Interviewer: How does a helical binder grip a surface made mostly of loops, where greasy side chains lie among acidic ones and exposed backbone? That is the problem at this site on a PAAR domain-containing protein from Burkholderiaceae.

The target sequence is: MKKAPIRYNDFSTHNGQDTGRVVTASSTLIIDNLAAALDGDFVDCPKHGRVQLVGGNDGYVENGRYLIVHRCKTTCGAEVLASTDEFEI

The starting minibinder, 91 residues long, is: DKEEREKMVKAIKEILREGTKKGMSPREIIIELARRIAKKFGKFKDVKMTEDEIESYAKLIKGNMSEKRIEILARSLAEFLMKKLEELLAQ

Here is the predicted structure of the unmutated complex.
């Protein structure tokens, strides 16, 4: 899943604790009917409230916003986990 | 318009299959795709992709794509072009 996109409703976690959800997904990449998330899309963290995803620089970009992939971080330090490996960058 | 979306997805899938079979570069495939969709679907005649958009989608094309990957890319490109049309019409 190394370069697998993060999609709407994927989980965030603080080391297995305080599980949150990706709540916006702005990409035009649609993977199994769910849009992928980009840099700056939101996660609702139960501990830290609404926080933003921080994208890497791994090649795919839309309007200056990098795609969020497996194990990218949020601004509160959570890690997001991809739920599919059917499409990788 | 669900029926129009599916017609566009089908057309894009064929363009992706043809381009990779012919050995066209990913960039050439995206440019040809945009041109053929604009011609085939009249309301898309003024929809254009920027150089950055072409390059981003070109990075996702590989020479030996599975049908699943082709389906994902075709649906994603159709959604992209539809959003471009919506933006154009909202001006």
């Amino acid at each position: 899943m190394k370069k697998a996109p993060i999609r709407y409703n994927d989980f965030s976690t603080h080391n297995g604790q305080d599980t949150g959800r990706v709540v916006t997904a702005s990409s035009t990449l649609i993977i199994d009917n769910l849009a992928a998330a980009l840099d700056g899309d939101f996660v609702d963290c139960p501990k830290h409230g609404r926080v933003q995803l921080v994208g890497g620089n791994d090649g795919y970009v839309e309007n200056g916003r990098y795609l969020i992939v497996h194990r990218c971080k949020t601004t509160c330090g959570a890690e997001v986990l991809a739920s599919t490996d059917e499409f990788e960058i | 318009d669900k029926e129009e979306r599916e017609k566009m997805v089908k057309a894009i899938k064929e363009i992706l299959r043809e381009g990779t079979k012919k050995g066209m570069s990913p960039r050439e495939i995206i440019i040809e795709l945009a041109r053929r969709i604009a011609k085939k679907f009249g309301k898309f005649k003024d929809v254009k992709m920027t150089e950055d958009e072409i390059e981003s989608y070109a990075k996702l094309i590989k020479g030996n794509m599975s049908e699943k990957r082709i389906e994902i890319l075709a649906r994603s490109l159709a959604e992209f072009l539809m959003k471009k049309l919506e933006e154009l019409l909202a001006q």

Designer: Every structure and binding effect here is a computed prediction, with no laboratory measurement behind it. The binder's helix 3 lies against target Gly59 to Val61, while helix 4 meets target Thr28 to Asp32 and Glu86 to Glu88. Each candidate carries substitutions in the binder and is compared with the reference, the best design so far.

Interviewer: Is Ile72 to Gly, together with Ser76 to Ala, an upgrade or a downgrade?

Designer: A large predicted downgrade. In the reference, Ile72 rests against target Ile31 and Phe87, and Ser76, also on helix 4, touches target Leu29 and hydrogen-bonds to the Ile30 backbone. The candidate cannot be placed reliably on the target. Glycine removes a hydrophobic side chain and alanine a hydroxyl, so either could be responsible.

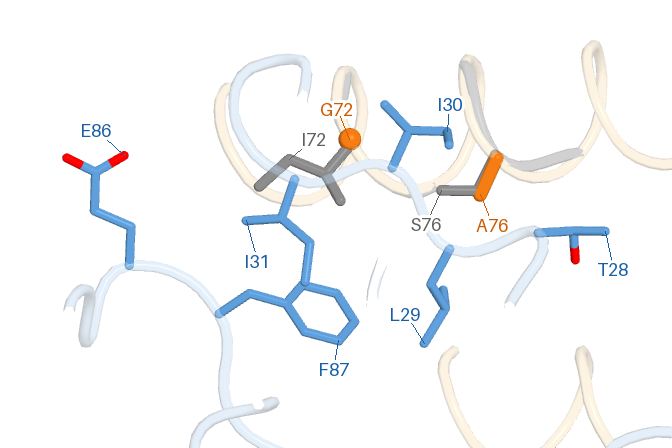
Ile72 to Gly and Ser76 to Ala overlaid on the reference pose, with old side chains gray, new ones orange, and target residues including Ile30, Ile31 and Phe87 blue. Dashes in these pictures mark polar contacts in a single prediction; the text counts only contacts that most of the models share.

Interviewer: Does Asp52 to Glu with Glu79 to Phe make a worse binder?

Designer: No, it is predicted to be far better, and it becomes the reference. On helix 4, Glu79 only grazes target Thr28, whereas phenylalanine settles against Thr28 and Ile30. A ring plausibly covers their nonpolar surfaces better than a carboxylate does. Position 52, on helix 3, makes no lasting contact either way, although the paired change prevents me from crediting Phe79 alone.

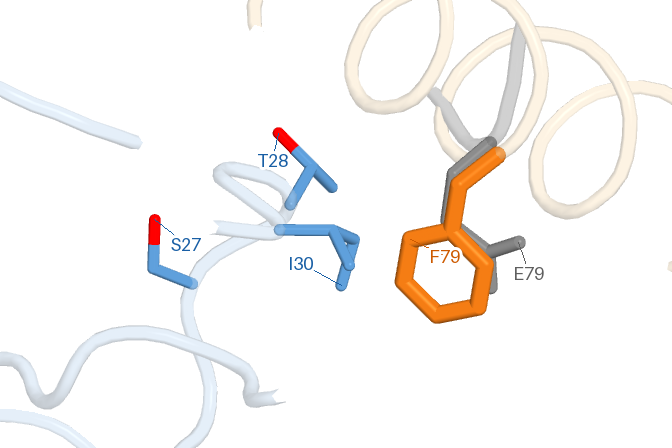
Glu79 to Phe beside target Ser27, Thr28 and Ile30.

Interviewer: How does Arg75 to Leu affect affinity?

Designer: Computed affinity falls sharply. Neither side chain at this helix 4 position holds onto the target. Binder Tyr57 and Lys59 even gain contacts with target Tyr60 and Gly59, respectively, so the contacts don't explain the loss.

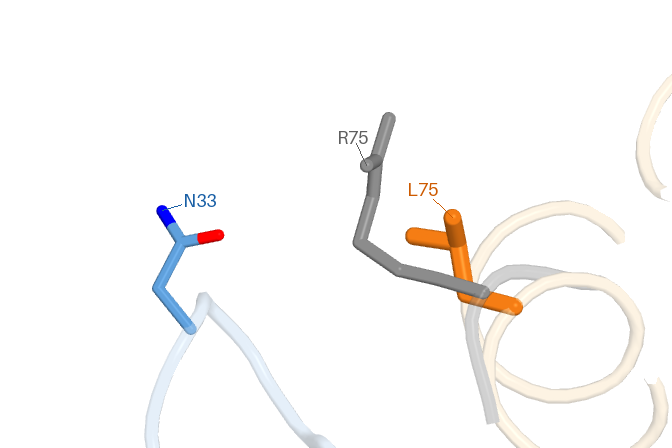
Arg75 to Leu with target Asn33.

Interviewer: What affinity change is expected for Ser76 to Thr?

Designer: A large predicted decrease. Threonine keeps serine's contact with target Leu29 and its bond to the Ile30 backbone, and also touches Thr28. But binder Leu60, Phe79 and Phe80 lose their packing against target Leu29, Ile30 and Thr28, respectively. I infer that the extra methyl group crowds a close fit.

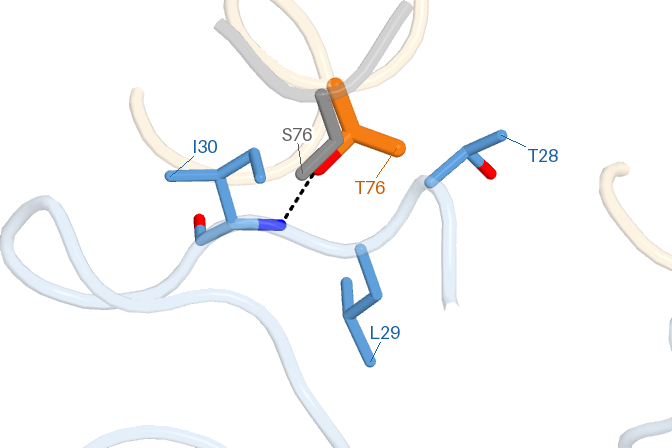
Ser76 to Thr beside target Thr28, Leu29 and Ile30.

Interviewer: Would I regret ordering Glu52 to Ser with Ile72 to Leu?

Designer: Probably; modelled binding gets much worse, and no dependable bound arrangement emerges. Glu52 has no stable partner in the reference, so suspicion falls on leucine, whose different branching may not match isoleucine's fit against target Ile31 and Phe87. The pair doesn't isolate that effect.

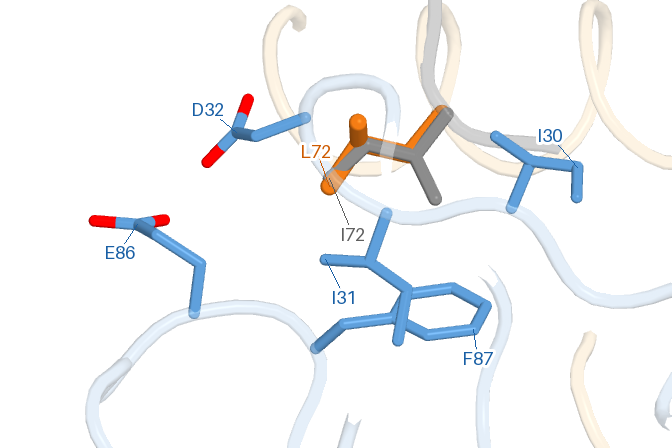
Ile72 to Leu with target Ile31, Phe87 and their neighbours.

Interviewer: Is Lys68 to Ala a step up or down?

Designer: A long step down in predicted binding. Lys68, on helix 4, forms salt bridges with target Asp32 and Glu86. Alanine has neither the reach nor the charge to link those acidic loop residues, which may be why the candidate finds no convincing position.

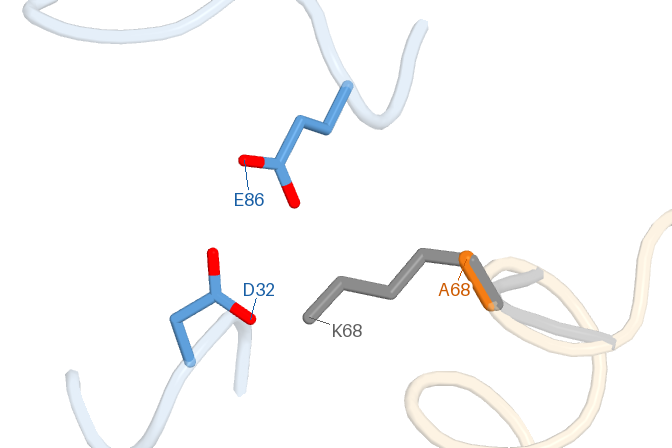
Lys68 to Ala overlaid on the reference pose, with target Asp32 and Glu86.

Interviewer: Is Arg75 to Ser worse than the reference?

Designer: Yes, it is predicted to be worse, though by less than leucine there. Serine, like arginine, has no persistent target contact. Arginine might support the binder's own helix or contribute favourable charge at a distance, but that is conjecture.

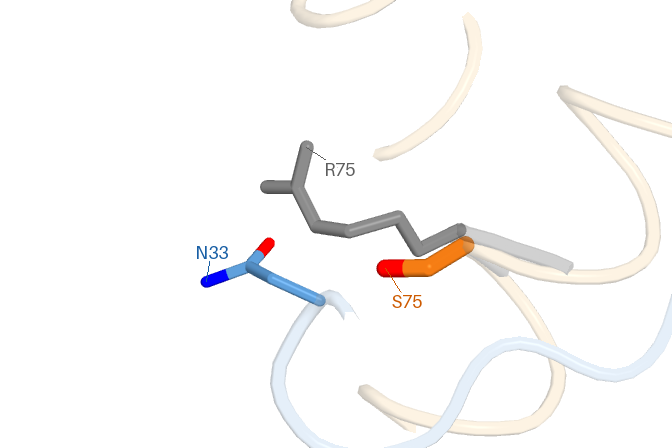
Arg75 to Ser with target Asn33.

Interviewer: Evaluate Ile72 to Tyr for me.

Designer: Predicted affinity decreases. Tyrosine retains the packing against target Ile31 and Phe87, reaches Asp32 and Glu86, and hydrogen-bonds to the latter. Meanwhile, binder Lys68 loses its salt bridge to target Asp32. The larger side chain seems to gain its contacts at the expense of a more valuable one.

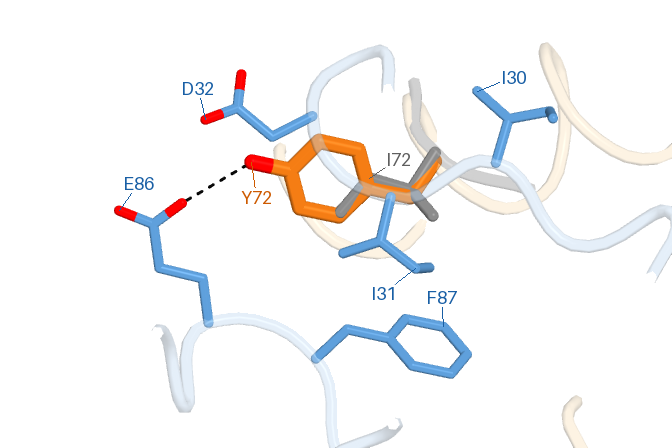
Ile72 to Tyr among target Ile31, Asp32, Glu86 and Phe87.

Interviewer: What should I expect from Arg69 to Asp?

Designer: A steep decrease in computed affinity. Arg69, on helix 4, lies against target Phe87 and hydrogen-bonds to the Glu88 backbone. With aspartate, the binder's placement is uncertain. A short acid is unlikely to do either job, and the acidic loop may repel it.

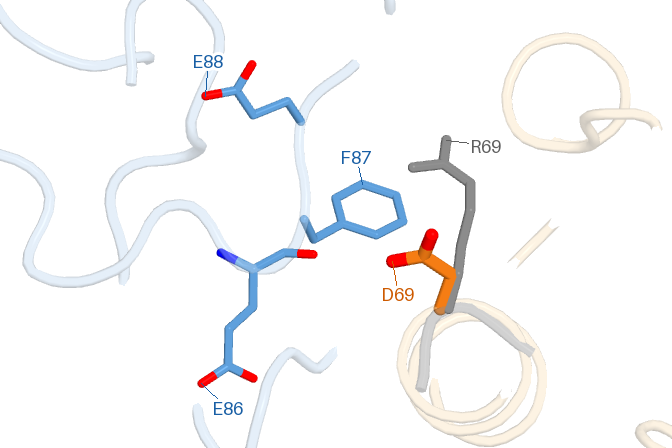
Arg69 to Asp overlaid on the reference pose, with target Glu86, Phe87 and Glu88.

Interviewer: Is Tyr57 to His an order I'd regret?

Designer: No, it improves predicted binding and is carried forward. Tyrosine on helix 3 hydrogen-bonds to target Thr28, while histidine instead packs against and hydrogen-bonds to target Tyr60. Binder Lys59 gains packing with target Gly59, although binder Leu60 loses target Leu29. The smaller polar ring may seat this helix better along the target's strand.

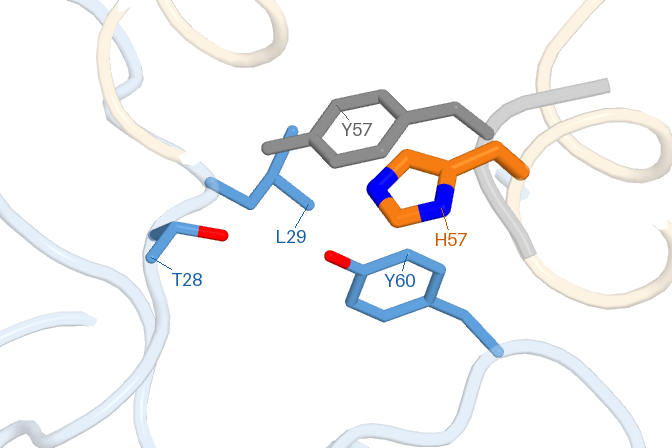
Tyr57 to His with target Thr28, Leu29 and Tyr60.

Interviewer: Upgrade or downgrade for Phe80 to Leu?

Designer: A predicted upgrade, and the new reference. Both side chains touch target Thr28 from helix 4, so the contact changes lie elsewhere. Binder Glu52 now rests against target Glu62 and hydrogen-bonds to the backbone of Asn63 and Gly64, while binder His57 loses its hydrogen bond to target Tyr60. Less bulk may let the binder settle differently.

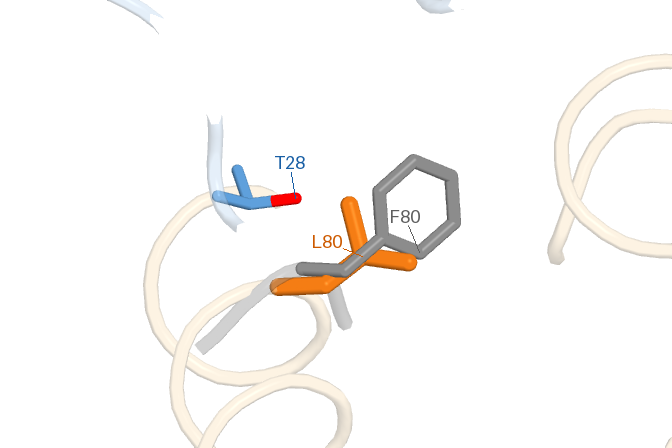
Phe80 to Leu beside target Thr28.

Interviewer: Does Lys62 to Tyr bind less well?

Designer: Yes, the prediction is worse. Lysine in this binder loop just brushes target Ile89, and tyrosine just brushes target Lys2. The ring finds no real packing, but such marginal contacts leave the decline unexplained.

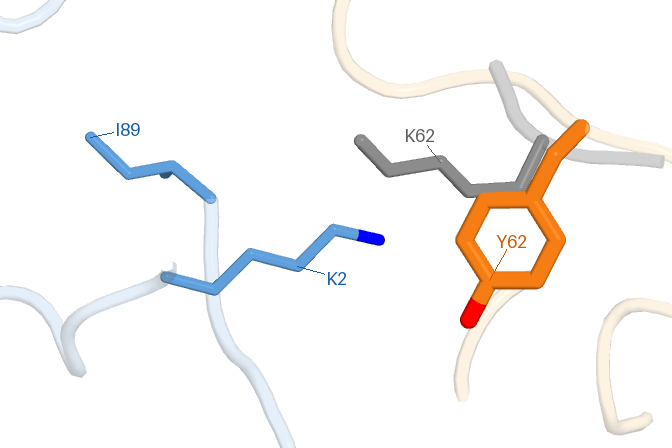
Lys62 to Tyr with target Lys2 and Ile89.

Interviewer: What is the effect of Arg69 to Lys plus Lys83 to Tyr?

Designer: Modelled affinity drops greatly, with no trustworthy complex. Lys83, on helix 4, only skims target Ser26 and Thr28, whereas Arg69 engages target Phe87 and the Glu88 backbone. Lysine preserves the charge but lacks arginine's flat guanidinium group. That could matter, though the new tyrosine may also contribute.

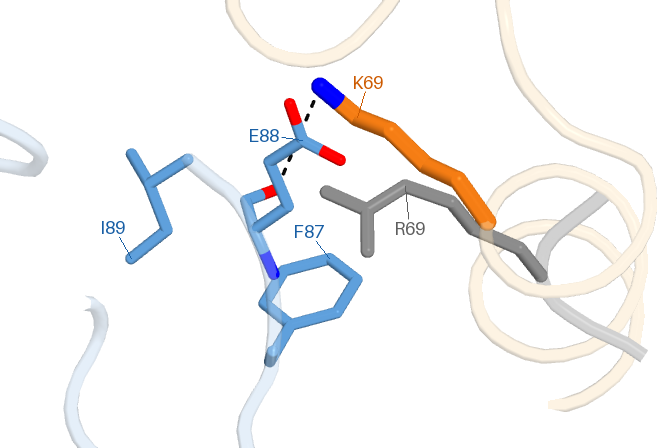
Arg69 to Lys with target Phe87, Glu88 and Ile89.

Interviewer: What change is expected for Phe79 to Tyr?

Designer: None to speak of in predicted affinity, so Phe79 stays. Both rings cover target Thr28 and Ile30. The added hydroxyl appears to be tolerated without contributing anything.

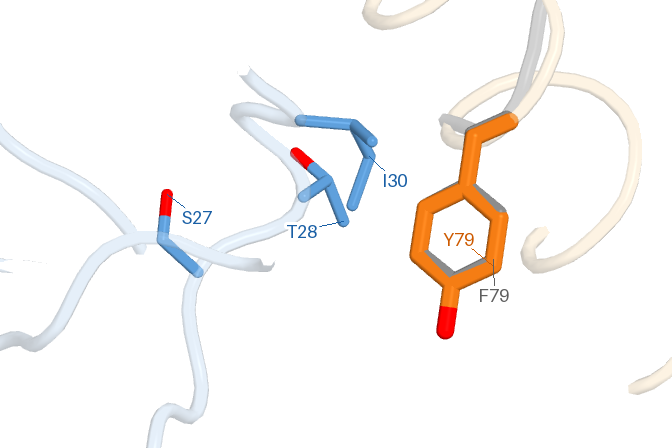
Phe79 to Tyr beside target Ser27, Thr28 and Ile30.

Interviewer: Would I regret choosing Lys68 to Asp?

Designer: Probably; predicted binding is far worse. A negative charge replaces the lysine that bridges target Asp32 and Glu86, and no reliable docking results. Repulsion is plausible, but alanine also fares very badly, so losing the salt bridges may be enough.

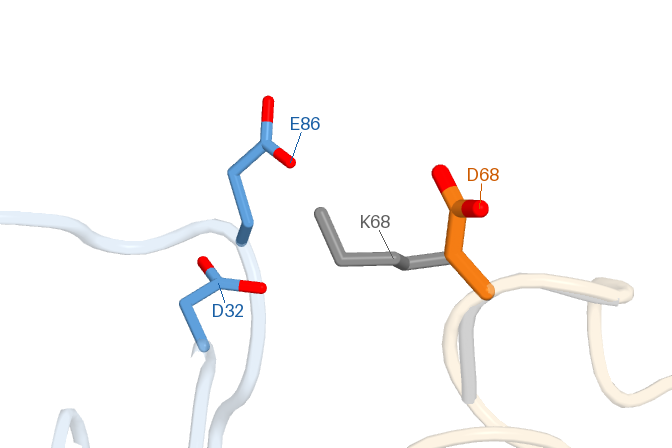
Lys68 to Asp overlaid on the reference pose, with target Asp32 and Glu86.

Interviewer: Is Lys59 to Met with Leu80 to Pro an upgrade or a downgrade?

Designer: A predicted downgrade. Methionine on helix 3 keeps lysine's contact with target Gly59 and adds Tyr60, but proline gives up leucine's hold on target Thr28. Binder Ser76 shifts its hydrogen bond from the target's Ile30 backbone to Thr28, and binder Glu52 and His57 lose packing against target Glu62 and Tyr60, respectively. Proline may distort helix 4, though the substitutions can't be judged separately.

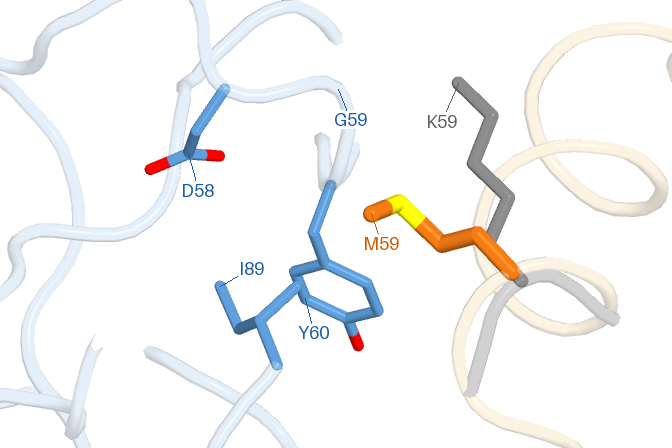
Lys59 to Met with target Asp58, Gly59, Tyr60 and Ile89.

Interviewer: Is Ser56 to Asp worse at binding?

Designer: Yes, far worse by prediction. Serine on helix 3 nestles against target Tyr60 and hydrogen-bonds to the Val61 backbone. Aspartate merely touches Val61. Binder His57 regains its bond to target Tyr60, but binder Glu52 loses contacts with target Val61, Glu62 and Asn63. A carboxylate normally cannot donate a hydrogen bond as a hydroxyl can, and is probably costly to bury against this strand.

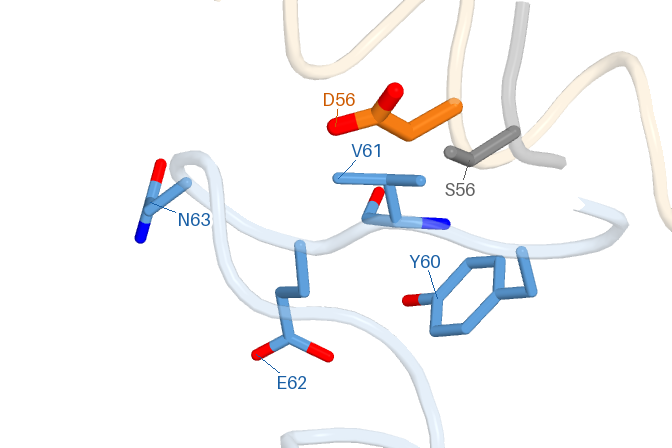
Ser56 to Asp beside target Tyr60 through Asn63.

Interviewer: Assess Phe79 to Thr.

Designer: Computed affinity decreases greatly. Threonine touches target Thr28 but no longer reaches Ile30. Binder Ser76 again trades the target's Ile30 backbone for Thr28, while binder Leu80 and Glu52 lose packing against target Thr28 and Glu62, respectively. Since tyrosine is tolerated, I infer that a broad ring here steadies the neighbouring contacts.

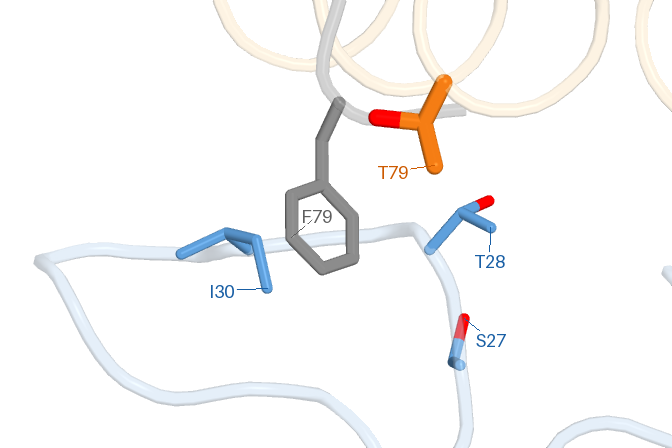
Phe79 to Thr beside target Ser27, Thr28 and Ile30.

Interviewer: What is expected from Glu52 to Arg with Arg69 to Ile?

Designer: A large decrease in predicted affinity, without a credible bound position. Arginine reverses the charge where Glu52 engages target Val61 through Gly64. Isoleucine's side chain cannot reproduce Arg69's hydrogen bond to the target's Glu88 backbone. With both helices altered, either change could account for it.

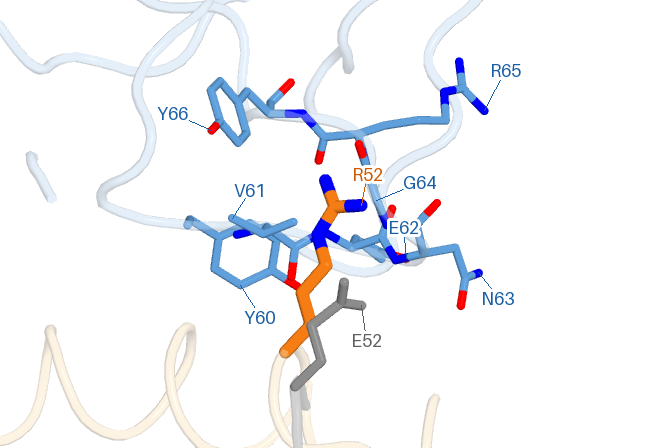
Glu52 to Arg overlaid on the reference pose, with target Tyr60 through Tyr66.

Interviewer: Which design ranks best overall?

Designer: The one combining Asp52 to Glu, Tyr57 to His, Glu79 to Phe and Phe80 to Leu. It is predicted to bind far better than the start, and its interface is modelled with confidence.

Its sequence is: DKEEREKMVKAIKEILREGTKKGMSPREIIIELARRIAKKFGKFKDVKMTEEEIESHAKLIKGNMSEKRIEILARSLAFLLMKKLEELLAQ

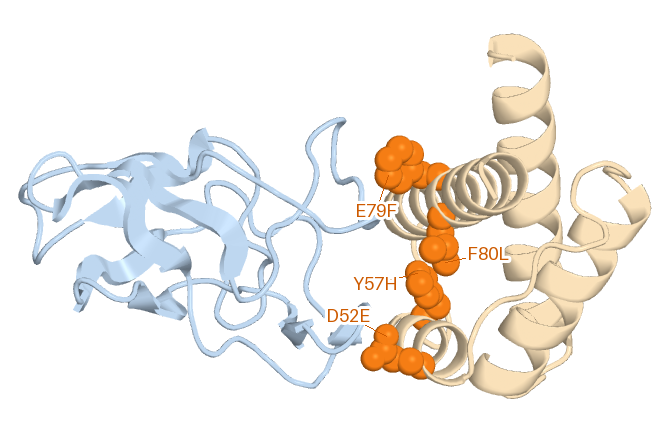
The final complex, with the target pale blue, the binder pale orange, and side chains that differ from the start as orange spheres.

Interviewer: So what does this target want from a binder?

Designer: On helix 4, the predictions favor a long positive side chain, Lys68, between target Asp32 and Glu86, and Arg69 against target Phe87 and the Glu88 backbone. Hydrophobic binder residues Leu60, Ile72 and Leu73 gather around that same Phe87. Along the target's Thr28 to Ile30 loop, the preference is for a small hydroxyl at binder position 76, an aromatic ring at 79, and leucine over phenylalanine at 80. On helix 3, it is for Glu52 and Ser56 bonding to target backbone, with His57 against target Tyr60.

They argue against acids at binder positions 56, 68 and 69, extra bulk at 72 or 76, and short side chains at 68 or 79. They also favor keeping Arg75, even though no steady contact accounts for its value.